# Nanobody design against cytidine deaminase

Target, cytidine deaminase: YMQQEVVLLVTRLGSPLFSGCNIENACYPLSVCAERTAIQKAISEGYKEFRAIAIASDLQDDFISPCGACRQVMREFGTDWAVYMTKLDGTYVVRTVRELLPESFGPEDLQK

Starting nanobody (VHH), numbered sequentially rather than by an antibody scheme: EVQLVESGGGLVQAGGSLRLSCVASGITIENRFLAWYRQPPGNERDWVATIYPDGTTYADSVKGRFTVSRDNAKNTLYLQMNSLEPEDTATYYCWDHSRNIWGQGTLVTVSS

Predicted complex (target, then binder):
Amino acid sequence: YMQQEVVLLVTRLGSPLFSGCNIENACYPLSVCAERTAIQKAISEGYKEFRAIAIASDLQDDFISPCGACRQVMREFGTDWAVYMTKLDGTYVVRTVRELLPESFGPEDLQK
Amino acid sequence: EVQLVESGGGLVQAGGSLRLSCVASGITIENRFLAWYRQPPGNERDWVATIYPDGTTYADSVKGRFTVSRDNAKNTLYLQMNSLEPEDTATYYCWDHSRNIWGQGTLVTVSS
Repeated sequence: YMQQEVVLLVTRLGSPLFSGCNIENACYPLSVCAERTAIQKAISEGYKEFRAIAIASDLQDDFISPCGACRQVMREFGTDWAVYMTKLDGTYVVRTVRELLPESFGPEDLQK
Repeated sequence: EVQLVESGGGLVQAGGSLRLSCVASGITIENRFLAWYRQPPGNERDWVATIYPDGTTYADSVKGRFTVSRDNAKNTLYLQMNSLEPEDTATYYCWDHSRNIWGQGTLVTVSS
């Protein structure tokens, strides 16, 4: 079943806005979630501070939570920015990255 | 049936102002992630501004000149464009994140 995630990444500077979709691969472990697609675009253009990310699927009537790998990628860029999980009817749940990945390993842990 | 319909485009002199409207039907715009994009002639579609539950964000090229807002009673998204420049010439589109739908666009031409 094909699930299309539509992700909208808002940088802390407010510009530019980055969007992403799933990038599927026949070698399934090589597939890239929409969240990571959007973050990778922002990073490649030099933006690493984020305000919010919104996640929707046009094929699902319920909220989509980021997978664990995507949560860890988000954590790299801060714990206090917002993750909006949205439905087609415009309702949403919002969590911080900290709430989605408590007690997480991050860049600070590489410093003594 | 879900539709977004832009209006308010036209010819305007540099330094002038224009307000675009995007009327939604089949969805309620309240609390949604909604955005304006623009496509200059012969170029790719560029992000302009986003409105979401906790705020608004703008492309660097329009900050301080453009304001996005919504009127929930009229189910309408607005883009107020002030201090227009010739490089603002484009077809302007509104977009709903959760349903991944676009309006048909409205043309803005800014002459010097």

All structures and binding effects described here were computed, not measured.

## Round 1: R32→S + F33→M + T57→N

In the binder's CDR1, R32 hydrogen-bonded to the backbone of target L88 and rested on G90, while F33 lay against target A54 and Y84. T57 in CDR2 only grazed target S15 and R51.

According to the prediction, these substitutions made the binder far worse at holding the target, and the starting design remained the parent sequence. The variant could not be placed reliably. Shortening the arginine and removing the aromatic ring were both plausible causes, but their effects could not be separated.

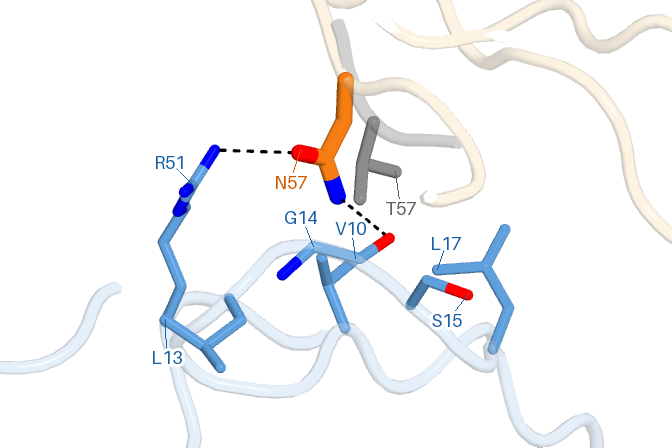
T57→N near target G14, S15 and R51, with the old side chain in gray, the new one in orange and target residues in blue. Here and below, any dashes link polar atoms that lie close in one sampled model; the description keeps to bonds found in a majority of the models.

## Round 2: H97→I

H97 in CDR3 sat on a nonpolar strand surface formed by target V7, A54, I55 and A56.

In the H97→I variant, the predicted bond with the target was weaker than in the parent sequence, which was kept. Isoleucine reached target V6 and L8 but lost I55 and A56. Elsewhere, binder T50 met target L17, and binder Y52 and D60 hydrogen-bonded to target R51 and S15, respectively. Those gains did not compensate, perhaps because a branched side chain covered the patch less well than a flat ring.

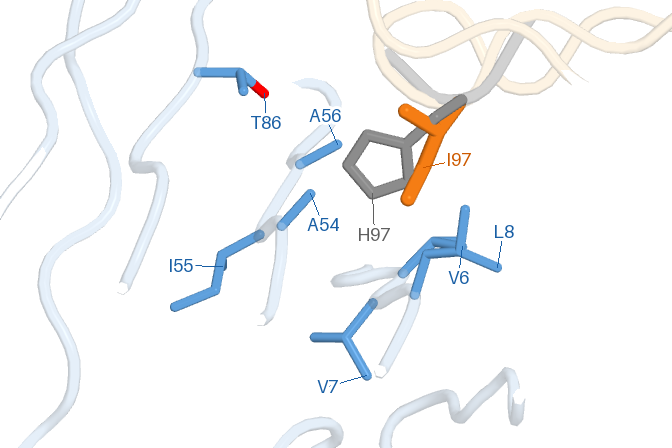
H97→I with target V6, V7, L8, A54, I55 and A56.

## Round 3: H97→F

The same histidine, lying on target V7 and A54 to A56, was replaced by phenylalanine.

Carrying H97→F, the binder formed a stronger predicted interaction than the parent sequence did, and this variant became the new parent. F97 kept the histidine's partners and added target V6 and L8. A larger, nonpolar ring probably suited this surface because it covered both strands without burying polar nitrogens.

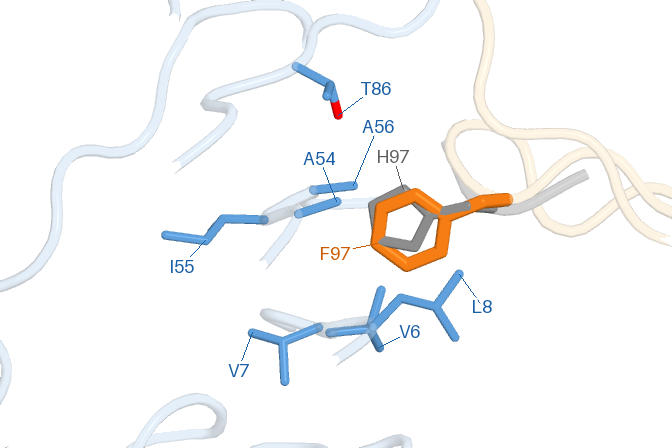
H97→F with target V6 to L8 and A54 to A56.

## Round 4: F33→M + P53→F + R99→L

Binder F33 contacted target A54 and Y84, and P53 in CDR2 nestled against target Y84 and Y92. R99 in CDR3 lay along target L88 and hydrogen-bonded to its backbone.

The prediction left this variant far worse at holding the target, so it was dropped. No dependable binding mode emerged. Losing the ring at 33, the proline's rigidity or the arginine's hydrogen bond could each have contributed.

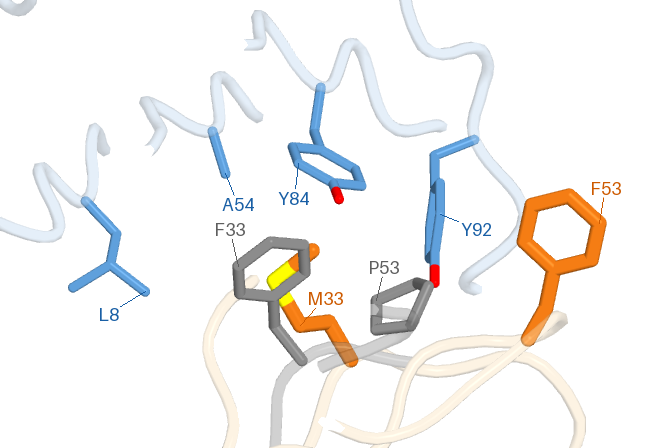
F33→M and P53→F with target L8, A54, Y84 and Y92.

## Round 5: N31→M + F33→L + T57→Y

N31 in CDR1 touched target Y92, binder F33 rested on target A54 and Y84, and binder T57 sat against target G14.

In this variant, the modelled bond was much weaker than in the parent sequence, which stayed in place. Its position on the target was uncertain. As in rounds 1 and 4, the ring at 33 had been removed, a suggestive pattern, although other substitutions accompanied it each time.

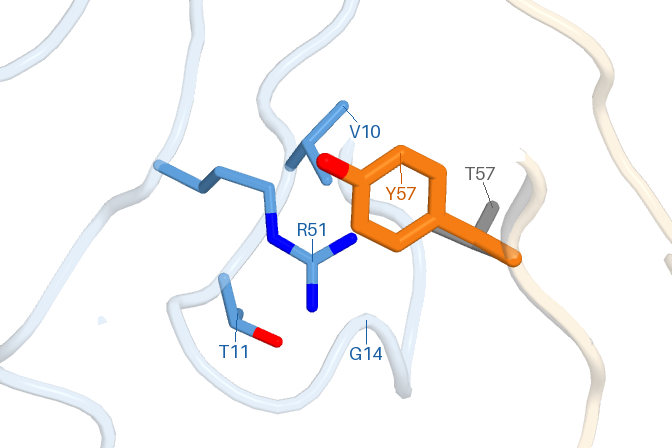
T57→Y, with the variant overlaid on the earlier design's pose, near target V10, T11, G14 and R51.

## Round 6: D54→L

D54 in CDR2 had hydrogen-bonded to target Y84 in the starting design but only brushed it in the parent sequence.

Carrying D54→L, the binder was predicted to interact more weakly, and the aspartate was retained. Leucine did settle against target Y84, so the contacts did not explain the loss. Aspartate may have been better at supporting the CDR2 turn.

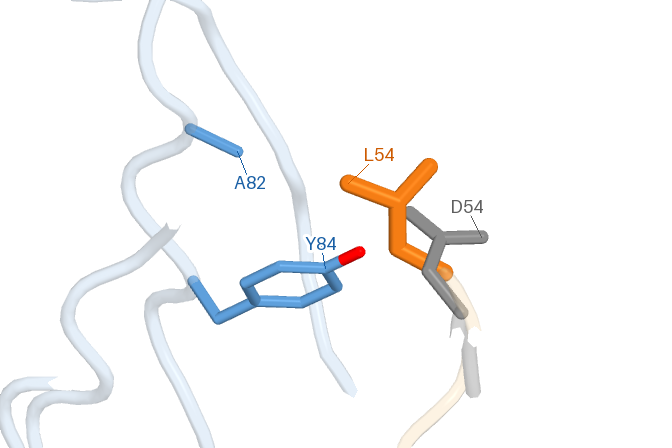
D54→L beside target A82 and Y84.

## Round 7: Y58→F

Y58 in CDR2 made only glancing contact with target loop residues G14 and S15.

According to the prediction, Y58→F made the binder about as good at holding the target as before, and the parent sequence was unchanged. Phenylalanine stayed just as peripheral, suggesting that the tyrosine hydroxyl contributed little.

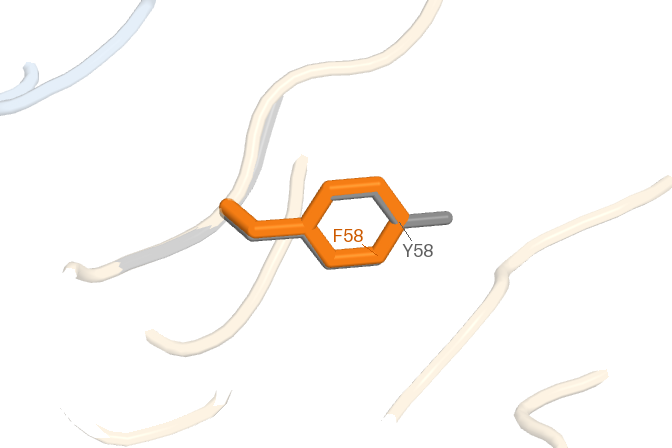
Y58→F, with no target residue close enough to be drawn.

## Round 8: F97→V

Binder F97 spanned target V6 to L8 and A54 to A56.

In the F97→V variant, the computed bond was far weaker than in the parent sequence, so phenylalanine stayed. No trustworthy pose was found. Valine was probably too small to bridge the strands. Together with round 2, this suggested that the site needed breadth as well as hydrophobicity.

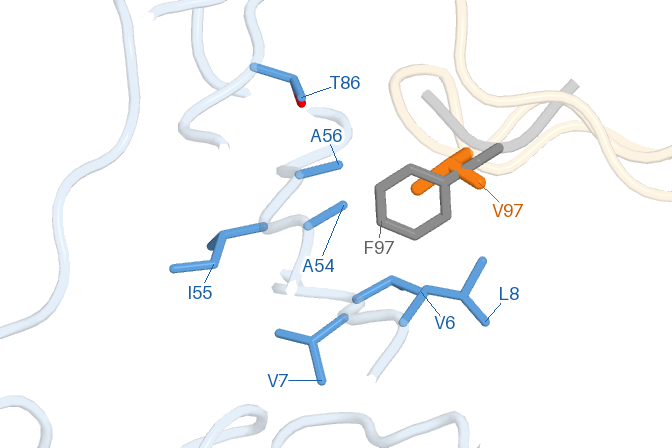
F97→V with target V6 to L8, A54 to A56 and T86.

## Round 9: R32→E

In the parent sequence, binder R32 hydrogen-bonded to the backbones of target L88 and D89 and leaned on G90.

Carrying R32→E, the binder formed a much weaker predicted interaction, and the substitution was discarded. The model gave no clear arrangement for the complex. Glutamate could not donate hydrogen bonds to backbone carbonyls as arginine did, and its charge may also have been repelled by target D89.

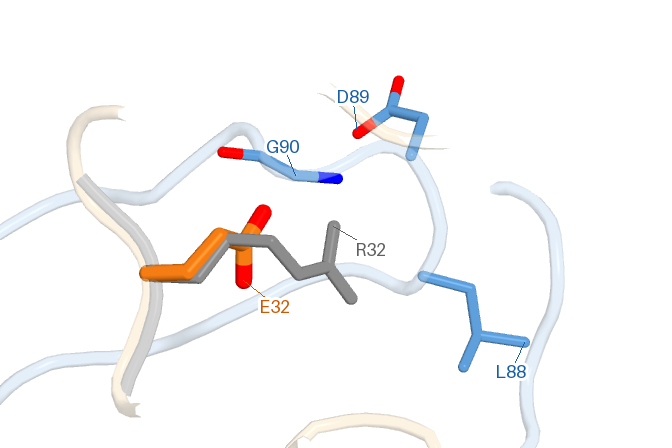
R32→E beside target L88, D89 and G90.

## Round 10: P53→T + T56→E + Y58→W

All of these positions lay in CDR2. P53 rested on target Y84 and Y92, while T56 skimmed target R51 and Y58 skimmed target G14 and S15.

The combination was predicted to make the binder far worse at holding the target and was not carried forward. T53 stayed on target Y92 and hydrogen-bonded to it, but lost Y84. Binder E56 and W58 remained marginal, with no salt bridge from E56 to target R51. Loss of the proline's packing and rigidity was a plausible cause, though it was not isolated.

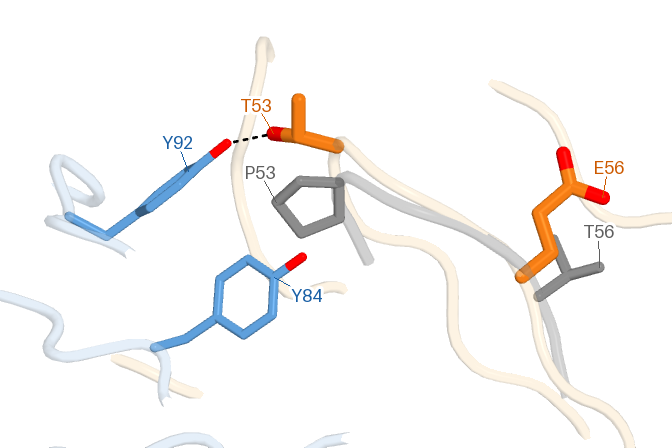
P53→T and T56→E with target Y84 and Y92.

## Round 11: F33→W + Y52→M + Y58→M

Binder F33 contacted target A54 and Y84, Y52 in CDR2 also lay on target Y84, and binder Y58 hardly reached target G14 and S15.

In this variant, the predicted bond was stronger than in the parent sequence, and all three substitutions were carried forward. W33 kept the phenylalanine's partners and extended to target L8, V10 and A52. M52 left target Y84 and only grazed V10 and R51, while M58 stayed at the edge. The broader indole looked the likeliest source of the gain, but this round alone could not establish that.

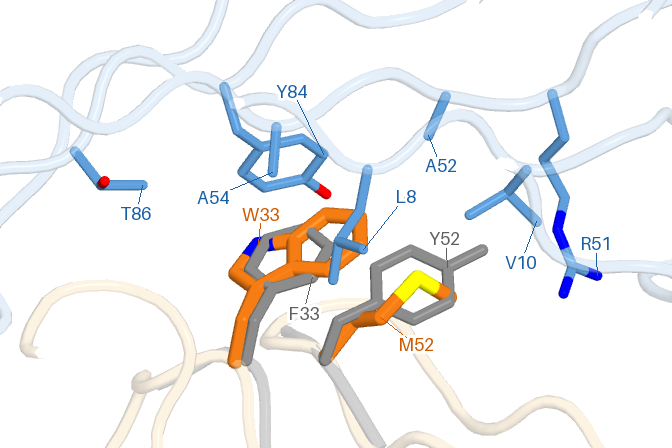
F33→W and Y52→M with target L8, V10, R51, A52, A54, Y84 and T86.

## Round 12: R32→N

Binder R32 still held the backbones of target L88 and D89 and rested on G90.

Carrying R32→N, the binder formed a far weaker modelled interaction than the parent sequence, which was retained. N32 kept the contact with target G90 but lost the hydrogen bonds, and a new contact between binder R99 and target D89 did not make up for it. Since asparagine is neutral, charge repulsion could not explain this loss. Arginine's reach and hydrogen-bonding head probably mattered.

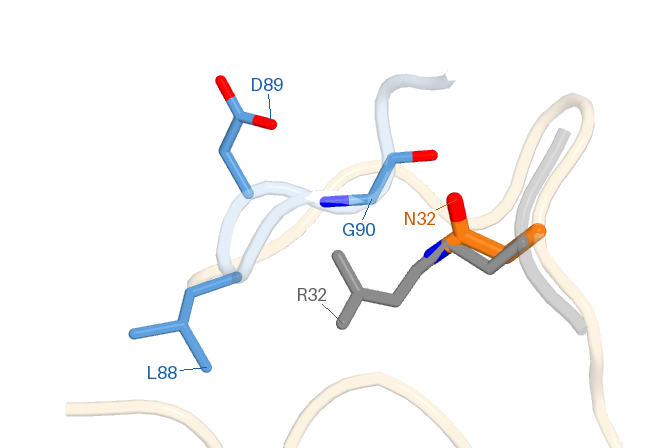
R32→N beside target L88, D89 and G90.

## Round 13: E30→D + R32→Q + F97→L

E30 in CDR1 had no persistent target contact. Binder R32 gripped the target backbone at L88 and D89, and binder F97 covered target V6 to L8 and A54 to A56.

According to the prediction, these substitutions made the binder worse at holding the target, and none was kept. D30 remained unengaged, Q32 hydrogen-bonded to the backbone of target G90 instead, and L97 retained only target L8, A54 and A56.

Elsewhere, binder W95 lost target L8, and binder S98 lost its hydrogen bond to target T86. Binder T50 gained target L17, binder N100 gained target V6, and binder R99 hydrogen-bonded to the backbone of target D89. The new hydrogen bonds may have softened the loss of arginine, but individual effects were unresolved.

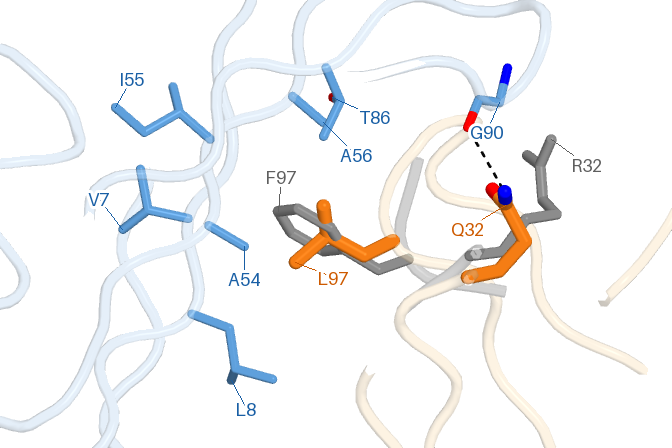
F97→L and R32→Q with target V7, L8, A54 to A56 and G90.

## Round 14: R32→L + W33→F + T56→E

Binder R32 engaged target L88, D89 and G90, binder W33 covered target L8, V10, A52, A54 and Y84, and binder T56 sat at the fringe of target R51.

In this variant, the predicted bond was much weaker, and the parent sequence stood. L32, which has no side-chain donor, scarcely met its former partners. F33 touched only target A54, Y84 and T86, and E56 stayed peripheral. Binder W47, F97 and S98 also lost their links to target P16, I55 and T86, respectively. Weakening neighboring CDR1 anchors together may have loosened the wider interface.

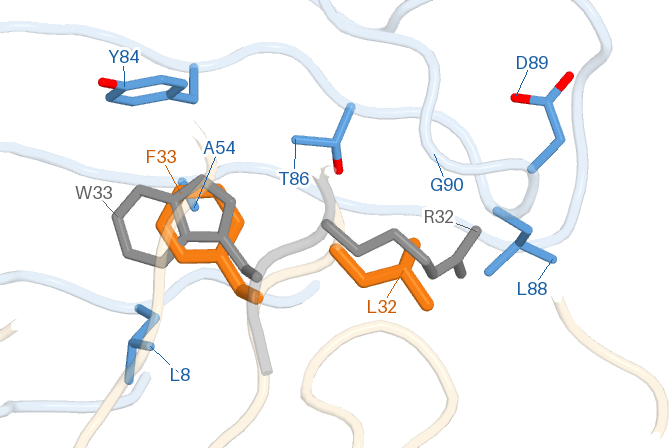
W33→F and R32→L with target L8, A54, Y84, T86 and L88 to G90.

## Round 15: W33→F

Here only binder W33, spread over target L8, V10, A52, A54 and Y84, was replaced.

Carrying W33→F, the binder formed a weaker predicted interaction than the parent sequence, so tryptophan stayed. F33 kept target A54 and Y84 and picked up T86, but gave up L8, V10 and A52. Binder W47 also lost target P16, and binder W95 lost target L8. This reversal isolated the tryptophan's contribution to round 11, which probably came from covering more of the nonpolar sheet.

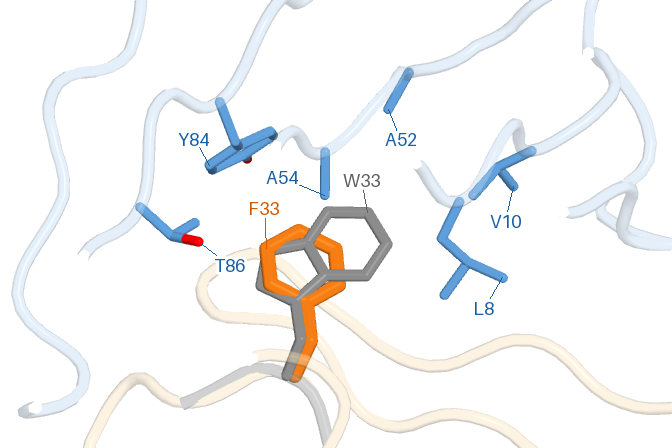
W33→F with target L8, V10, A52, A54, Y84 and T86.

## Round 16: M52→F

Binder M52 was only in light contact with target V10 and R51.

According to the prediction, M52→F made the binder better at holding the target, and the variant became the parent sequence. F52 lay against target R51 and Y84, restoring the Y84 contact of the original tyrosine. The backbone of binder D54 also gained a hydrogen bond to target R51. A rigid ring probably fitted against these side chains better than flexible methionine and helped seat CDR2.

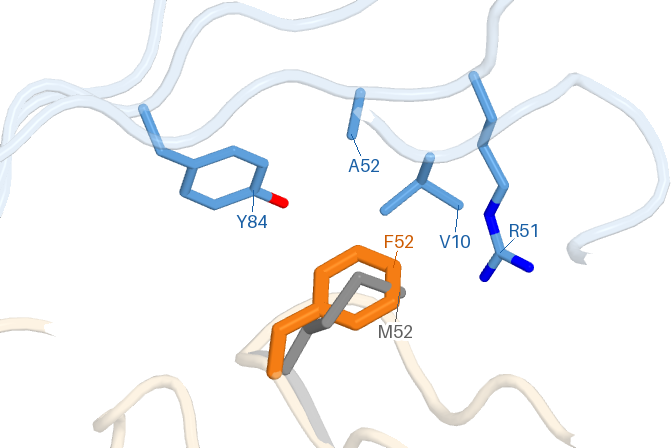
M52→F with target V10, R51, A52 and Y84.

## Round 17: W33→F

With F52 now in the binder, W33 still lay across target L8, V10, A52, A54 and Y84.

In this W33→F variant, the computed bond was far weaker than in the parent sequence, and tryptophan was kept. F33 reached only target A54 and Y84. The penalty was greater than in round 15, suggesting that F52 could not stand in for the indole and might have depended on it.

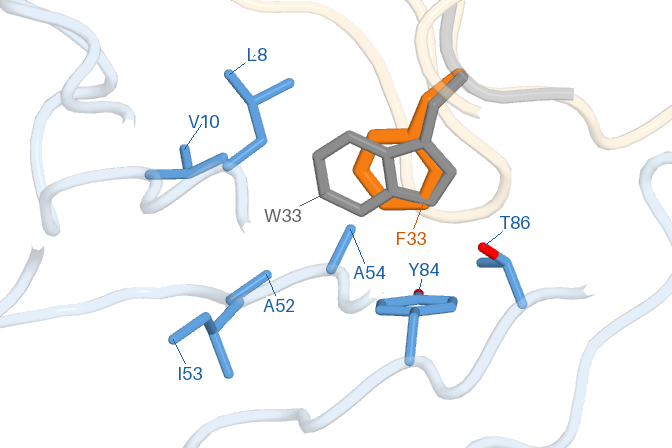
W33→F with target L8, V10, A52, I53, A54, Y84 and T86.

## Final design

The best design came from round 16 and carried F33→W + Y52→F + Y58→M + H97→F relative to the start. It was predicted to bind far better than the starting design, with a confidently modelled interface.

Final sequence: EVQLVESGGGLVQAGGSLRLSCVASGITIENRWLAWYRQPPGNERDWVATIFPDGTTMADSVKGRFTVSRDNAKNTLYLQMNSLEPEDTATYYCWDFSRNIWGQGTLVTVSS

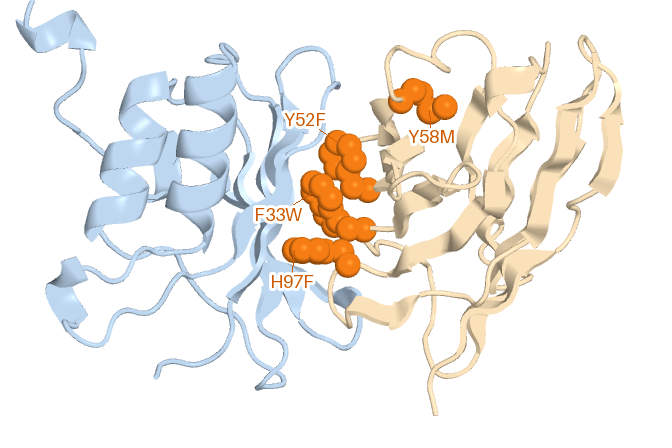
The final complex, with the target in pale blue, the binder in pale orange and side chains that differ from the start as orange spheres.

## What this target wants from a binder

The predictions favored broad aromatic side chains on the target's nonpolar strands. Tryptophan at binder position 33 covered target L8, V10, A52, A54 and Y84, while phenylalanine at 97 spanned target V6 to L8 and A54 to A56. At binder position 52, phenylalanine beat methionine beside target R51 and Y84, though it was never compared directly with tyrosine.

The target backbone at L88 and D89 favored a long hydrogen-bond donor, and every variant lacking binder R32 had weaker predicted binding. Binder D54 was preferred to leucine. P53 and R99 also contacted the target but were changed only in combinations, so their individual importance remained uncertain. Binder W47 on target S15 to L17, W95 on target L8 and S98 on target T86 were untested supporting contacts. Position 58 stayed peripheral with every side chain tried.

The predictions argued against shrinking the ring at 33, placing aliphatic residues at 97, or swapping R32 for a shorter or acidic side chain. They favored added hydrophobic bulk mainly where a flat ring could lie across the target's sheet.